# Redesigning a minibinder for an Actinomyces acetyltransferase

The target was the dihydrolipoyllysine-residue acetyltransferase (E2) subunit of Actinomyces acetoin dehydrogenase, or possibly one domain of it.

Target sequence: MPDRRYPDGHTVHTRDGSGPGIVLLNGCALAAVGWDEVIAALPGRRIIAVDRPGRRGTSCTALPTLAGETRFLADLLRQTGRGPVIVVAHSMAAFQAEALARTRPGLVAGVVLVDPAVTAGSRVRGRIGAELAWRAADLLLGHELVRRPVARIWRRGLKAQTVRPELIDTSRWRQTWASRQSLAAGTAEWMAFPAQAAELERLREAQKAPAPVGAVIVEAPPPVPLVEAAVLHASFAATRLRRLPGCRHLTMVDAPDQVAEEIRLAAEASAAQAPGAVRAD

The starting 70-residue minibinder: MPFYGSNSYYAQMLIEFIEALLKFMKKLKGNPKLKIAALIVIKAFMGYLDEKEQKKIIKKLEKALKESKK

A model of the two together, with the target as the first chain:
Amino acid sequence: MPDRRYPDGHTVHTRDGSGPGIVLLNGCALAAVGWDEVIAALPGRRIIAVDRPGRRGTSCTALPTLAGETRFLADLLRQTGRGPVIVVAHSMAAFQAEALARTRPGLVAGVVLVDPAVTAGSRVRGRIGAELAWRAADLLLGHELVRRPVARIWRRGLKAQTVRPELIDTSRWRQTWASRQSLAAGTAEWMAFPAQAAELERLREAQKAPAPVGAVIVEAPPPVPLVEAAVLHASFAATRLRRLPGCRHLTMVDAPDQVAEEIRLAAEASAAQAPGAVRAD
Amino acid sequence: MPFYGSNSYYAQMLIEFIEALLKFMKKLKGNPKLKIAALIVIKAFMGYLDEKEQKKIIKKLEKALKESKK
């Protein structure tokens, strides 16, 4: 897939095709490689896969914010001018999908959440402390005596989150855990998680109505706790749950065909609602 | 990924990261910048753990600081 690097370090991978654009957003510390088999299962569809700074030879230079990532997506989608998209978001990227749907509803035709993170009111304090801690971590990752064991821990963590751990050691996946840039970016995203969850929580409180779009929730075990599930299902105008009991957290790796099926269904439902469409009833 | 107590995937990874940093601190001699940087990160990561796990790490941190007196 052709790619474009942006000045802020984002890399966007595109494949032209028919139907609404399908935007693929990576979970915390992951890269677009996680979508490889989902993309292969969507032949002929228009794909927009996003790598955040720290992948594809770029560097992460700041903690990502929910507002900043949402703004990047909104600007990207307006520049294409090709109508509203299906936003597919893994884990932490669910925050970005909901924020985009709430703040820029004209850009989003549907949402597919893949084993989503739901904000549970993380209590991490000291937003100044998080920036300082990340800069300290970035400094430390410049030293092989820190980087090597951190990479090993990260690699092991990825393997634990999939039923296909052998993929993590392939050359394509190695890019997510073997470089200083990827480790620093993943650390930044992980440290940004509580602040992004809090920012989304404030958006939900300020906007009492749900995001005006349907969402499909693809859930690997264990199920989201009851309180968090209630929050998640109340956040969208309509929701549908697809459980995949044989999967782990890297659900798009474990069940790419089933994830692709839910994306196709979302795209087809969106096309039926396109401007100028006439309902028989 | 939500944060849970010590049994979540993220809590386990955090504990392992902290332990790696503690080992790194034990190897430091005459480098206060890197030692301070490690302490900053360890403190930040501890904030995500429950009190039981924090107490365990504090004991390990005190031991590591005694061993890296330079």
């Amino acid at each position: 897939m052709p790619d474009r690097r942006y000045p802020d370090g984002h890399t966007v991978h595109t494949r032209d095709g028919s139907g609404p654009g399908i935007v693929l957003l990576n979970g915390c510390a992951l890269a677009a490689v996680g979508w490889d088999e989902v993309i292969a299962a969507l032949p002929g569809r228009r794909i927009i896969a996003v790598d955040r700074p720290g992948r594809r030879g770029t560097s992460c230079t700041a903690l990502p914010t929910l507002a900043g990532e949402t703004r990047f997506l909104a600007d990207l989608l307006r520049q294409t001018g090709r109508g509203p998209v299906i936003v597919v978001a893994h884990s932490m990227a669910a925050f970005q999908a909901e924020a985009l749907a709430r703040t820029r509803p004209g850009l989003v035709a549907g949402v597919v959440l893949v084993d989503p993170a739901v904000t549970a009111g993380s209590r991490v304090r000291g937003r100044i402390g998080a920036e300082l801690a990340w800069r300290a971590a970035d400094l430390l990752l410049g030293h092989e005596l820190v980087r090597r064991p951190v990479a090993r821990i990260w690699r092991r963590g990825l393997k634990a989150q999939t039923v296909r751990p052998e993929l993590i050691d392939t050359s394509r996946w190695r890019q997510t855990w073997a470089s200083r840039q990827s480790l620093a970016a993943g650390t930044a995203e992980w440290m940004a998680f509580p602040a992004q969850a809090a920012e989304l929580e404030r958006l939900r409180e300020a906007q009492k109505a749900p995001a005006p779009v349907g969402a499909v929730i693809v859930e690997a075990p264990p199920p989201v706790p009851l309180v968090e599930a209630a929050v998640l299902h109340a956040s969208f105008a309509a929701t549908r749950l697809r459980r995949l009991p044989g999967c782990r957290h890297l659900t798009m790796v474990d069940a790419p065909d089933q994830v692709a099926e839910e994306i196709r269904l979302a795209a087809e439902a969106s096309a039926a609602q396109a401007p100028g469409a006439v309902r028989a009833d | 990924m939500p944060f849970y107590g010590s049994n979540s995937y993220y809590a386990q990874m955090l504990i392992e990261f902290i332990e790696a940093l503690l080992k790194f601190m034990k190897k430091l001699k005459g480098n206060p910048k890197l030692k301070i940087a490690a302490l900053i990160v360890i403190k930040a990561f501890m904030g995500y753990l429950d009190e039981k796990e924090q107490k365990k790490i504090i004991k390990k941190l005190e031991k590591a600081l005694k061993e890296s007196k330079k």

The target site was largely helical and hydrophobic. Binder helix 1 lay along the target stretch from L140 to Q161, while helix 2 covered target L132 to L140. Both helices and the binder's N-terminal loop reached target W190.

Every structure and outcome here reflects how a prediction model saw the interface, and none was measured in a lab. Each design was built on the best so far, the incumbent, and compared with it.

## Y4V

Y4V, in the N-terminal loop, left predicted affinity about the same. The tyrosine had rested on target P225, whereas valine found no steady partner and the binder shifted. That contact seemed dispensable.

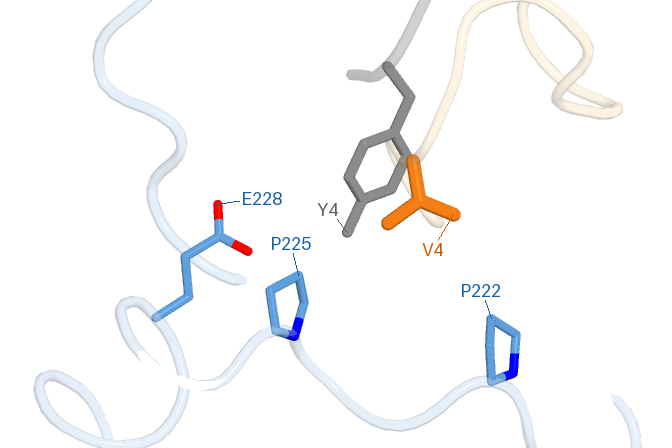
Y4V, with the old side chain gray, the new one orange, and target P222, P225 and E228 blue. The close-ups each come from a single predicted structure, whose polar contacts are dashed; the description keeps to bonds found in a majority of the models.

## M1S+F3G+A11V

Combining M1S+F3G in the loop with A11V in helix 1 made little difference to predicted binding. The pose moved, losing F3's packing on target W190 and F193 along with M1's glancing contacts. Position 11 stayed off the interface.

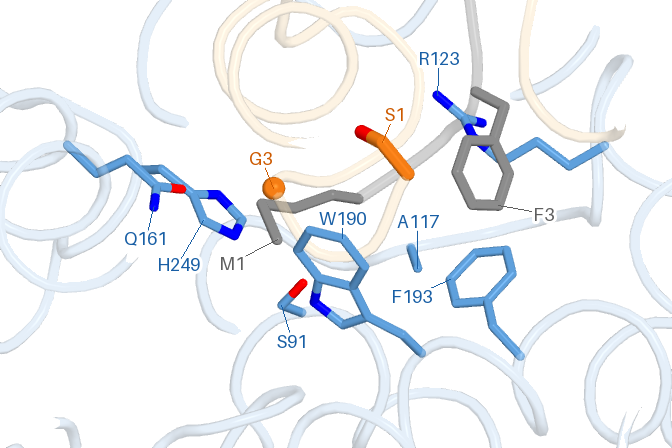
M1S+F3G near target S91, W190 and F193.

## F24R

With F24R in helix 1, the design was about as likely to bind, by the model. Phenylalanine had sat against target L140, L145 and V146. Arginine packed against L145 and P149 and hydrogen-bonded to the L145 backbone, but approached the like charge of target R152. Gains and costs may have cancelled.

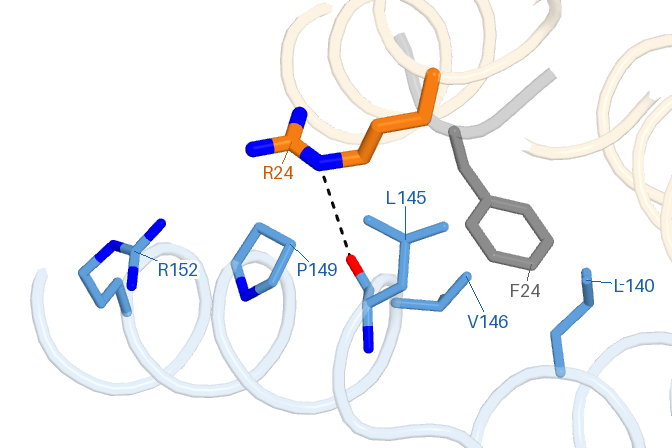
F24R among target L140, L145, V146, P149 and R152.

## M1G

Predicted affinity held steady with M1G at the N-terminus. Methionine had only grazed the target, while glycine made a backbone hydrogen bond with target P222. Neighboring loop residues gained contacts too, without evident benefit.

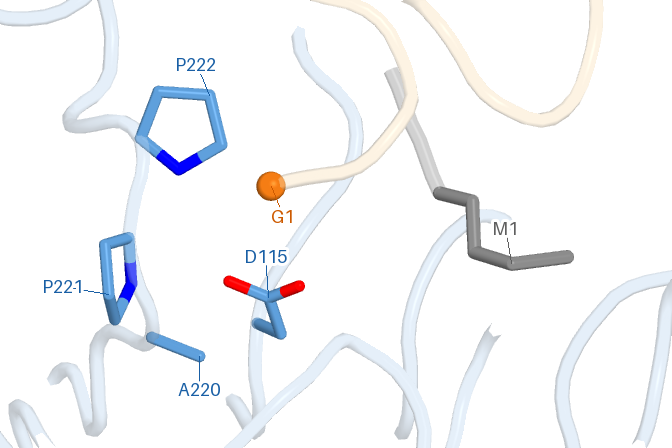
M1G near target P221 and P222, with the old binder overlaid on the new pose.

## E16D

E16D in helix 1 gave an equally good predicted binder, so the starting design remained the incumbent. The shorter acid still touched target I153 but lost the salt bridge to target R156, suggesting that this bridge contributed little.

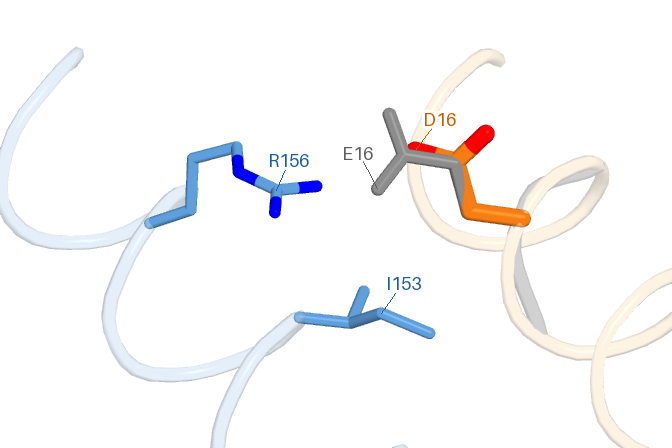
E16D beside target I153 and R156.

## Y10E

The design with Y10E in helix 1 was predicted to bind more tightly and became the incumbent. Tyrosine had simply leaned on target W190. Glutamate kept that packing and added a hydrogen bond, a plausible source of the gain, since a carboxylate suits tryptophan's ring NH. The pose also shifted, bringing binder M1, F3 and L21 against target W154, Q161 and V146, respectively.

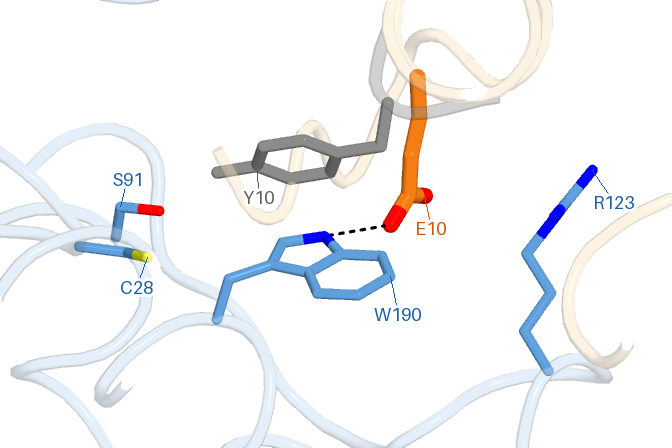
Y10E with target R123 and W190.

## F3Y+Y9F+A38E

Predicted affinity fell with F3Y+Y9F+A38E, spanning the loop and the first two helices. Position 3 moved from target Q161 to S122 and P194, F9 broadened its packing around target A160, and E38 pressed a charge against hydrophobic target L140. Binder E10 also lost its hydrogen bond. Either of the last two changes could have hurt, but no substitution was tested alone.

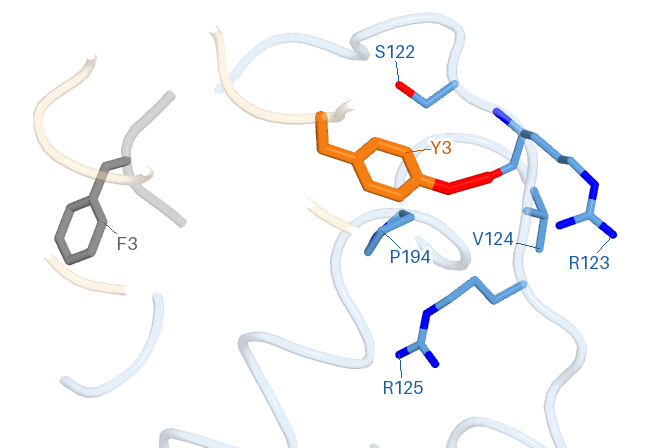
F3Y near target S122 and P194, with the old binder overlaid on the new pose.

## E10M+L34Q+Y48F

E10M in helix 1, with L34Q+Y48F in helix 2, made a poorer predicted binder. Methionine touched target W190 without hydrogen-bonding to it. Q34 gained a hydrogen bond to target H143 but left L139, and F48 kept target P194 while losing R123, G126 and W190. The weakened hold around W190 was one possible cause.

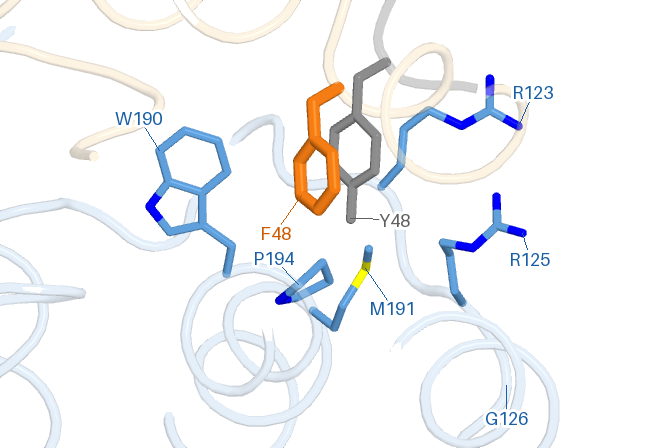
Y48F with target R123, G126, W190 and P194.

## F45L+Y48W+L49P

The F45L+Y48W+L49P design, altered in helix 2 and the following loop, was predicted to bind far more weakly. L45 lost target M191 and W48 lost target G126 and P194, although both still reached W190. Position 49 remained peripheral. These modest losses hardly explained so large a drop; proline may also have strained the helix end.

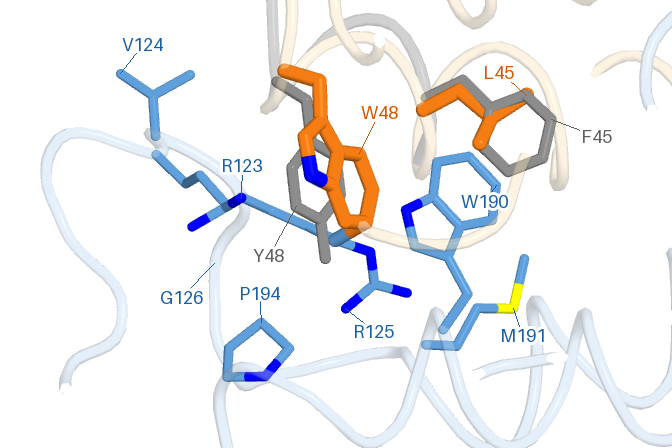
F45L+Y48W beside target R123, W190, M191 and P194.

## E10D+V41L+D50L

E10D+V41L+D50L was expected to reduce affinity. In helix 1, aspartate lost glutamate's hold on target W190, probably for lack of reach. In helix 2, L41 kept target A137 and L140 but lost A136, while loop position 50 went from no steady contact to brushing target R123. The blame could not be assigned to one substitution.

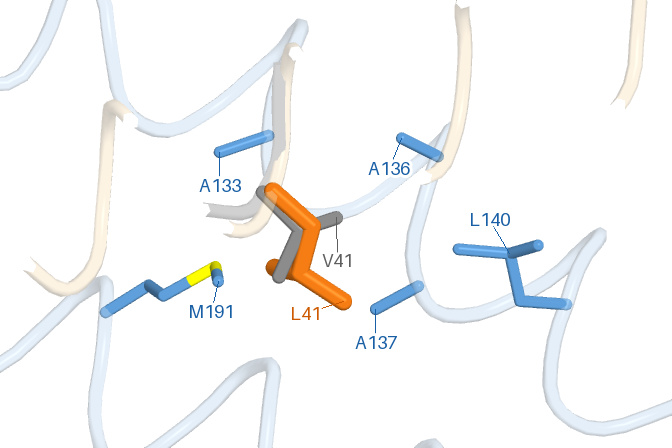
V41L facing target A133, A136, A137 and L140.

## M1S

M1S left predicted binding essentially unchanged, and the Y10E design stayed the incumbent. The terminal methionine had packed against target W154 and W190, whereas serine only skimmed residues such as target D115 and H249. A large side chain seemed unnecessary here.

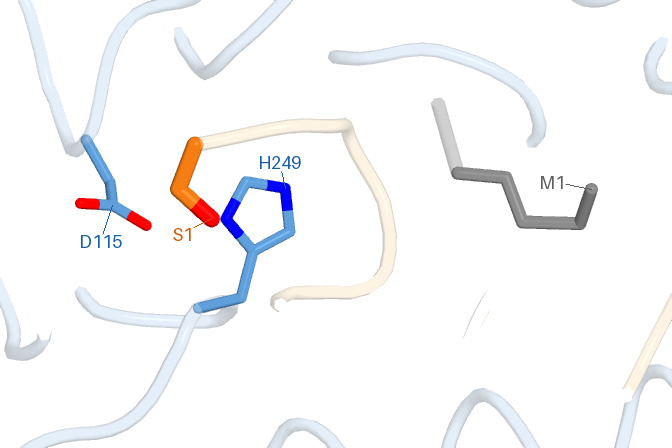
M1S near target D115 and H249, with the old binder overlaid on the new pose.

## Y4V+L14I+A20V

Predicted affinity rose with Y4V+L14I+A20V, and all three were carried forward. In the loop, where tyrosine had made only glancing contacts, V4 nestled against target R123 and F193 and formed a backbone hydrogen bond to target H249. In helix 1, I14 retained target W190, and V20 reached target V146 as well as P149.

Closer nonpolar packing may have helped. Y4V alone had been neutral in the starting design, so the gain could have come from its companions or from the changed context.

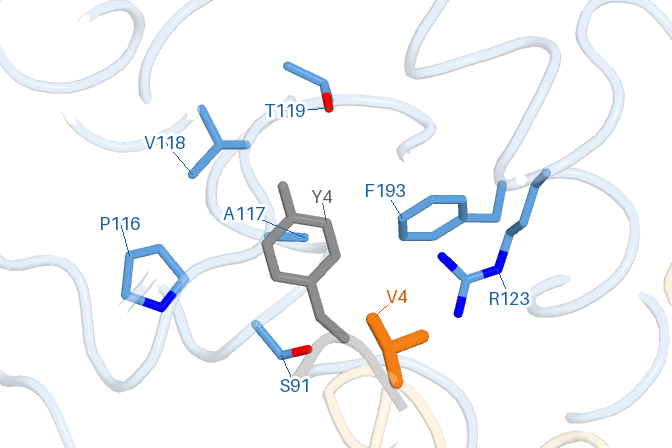
Y4V with target A117, V118, R123 and F193.

## F17I

F17I in helix 1 was expected neither to enhance nor to reduce affinity, and was not kept. Isoleucine exchanged the ring's contacts with target V150 and W154 for one with I153. This hydrophobic patch apparently accepted either shape.

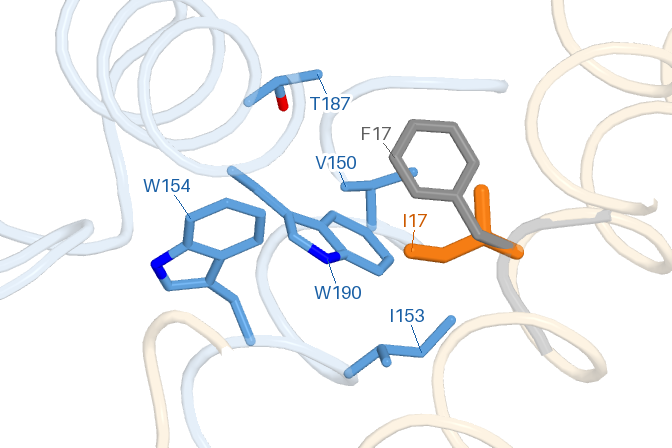
F17I among target V150, I153 and W154.

## G5I

The loop substitution G5I produced a comparable predicted binder, leaving the incumbent in place. Glycine had scarcely met target P222. Isoleucine settled against target Q161, and binder F3 picked up target A29, but the extra packing brought no clear advantage.

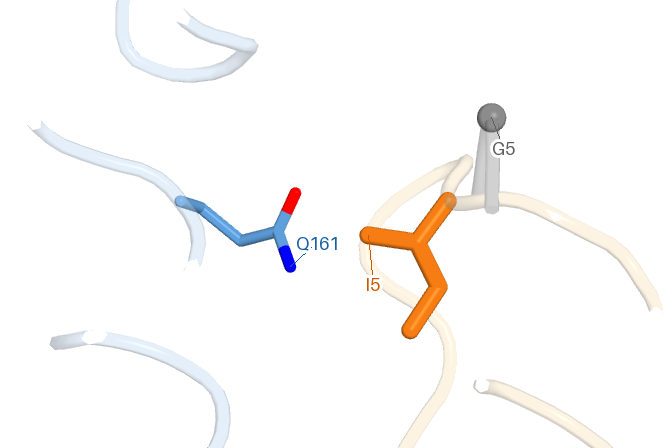
G5I next to target Q161.

## E19D+M46A+I58L

Predicted affinity stayed level with E19D+M46A+I58L, one substitution in each of the three helices, and the incumbent stood. None of these positions had a steady target contact before or after, consistent with the lack of effect.

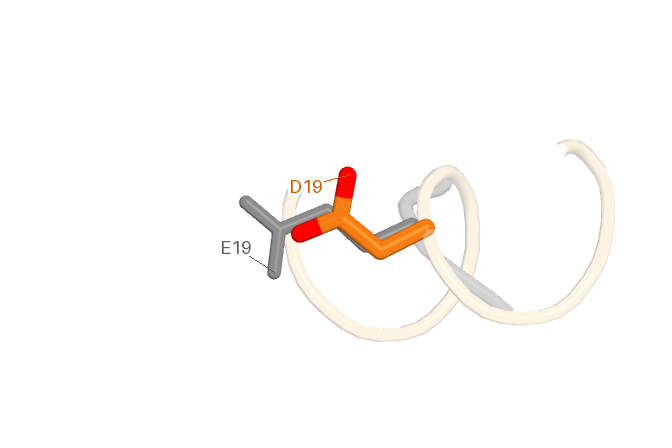
E19D, with no target residue close enough to draw.

## The resulting binder

The best design overall carried Y4V+Y10E+L14I+A20V. It was predicted to bind more tightly than the start, and its interface was modelled with confidence.

Final sequence: MPFVGSNSYEAQMIIEFIEVLLKFMKKLKGNPKLKIAALIVIKAFMGYLDEKEQKKIIKKLEKALKESKK

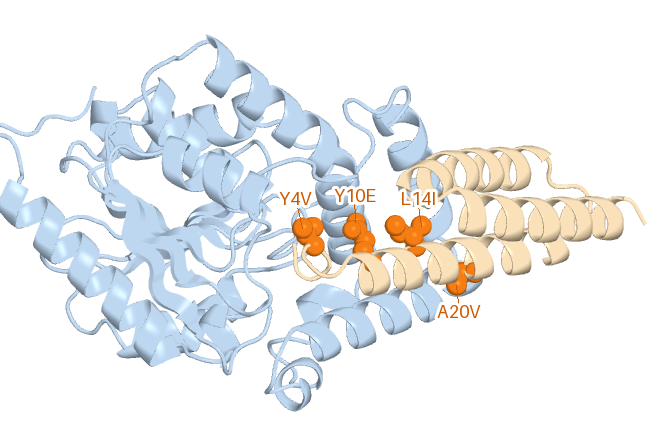
The final complex, with the target pale blue, the binder pale orange and the substituted side chains as orange spheres.

## What this target wants

The predictions favored a hydrophobic helical face with a well-placed polar contact. Glutamate at binder position 10 was the only substitution to improve predicted binding alone. In the final model it hydrogen-bonded to target W190 and formed a salt bridge with target R123. Every design that lost the hydrogen bond was a poorer predicted binder, though each carried several substitutions.

Binder I14, F45 and Y48 surrounded the same tryptophan. Nonpolar F17, V20, L21 and F24 covered the target patch from L140 to W154, while binder L34, A37, I40 and V41 lined target L132 to H143. Valine suited loop position 4 in the final combination. Positions 1, 5, 16, 17 and 24 tolerated the replacements tried.

With the caution due to grouped substitutions, the predictions favored keeping F45, Y48 and V41, and avoiding a shorter or nonpolar residue at 10, a charge at 38 facing target L140, and proline at 49.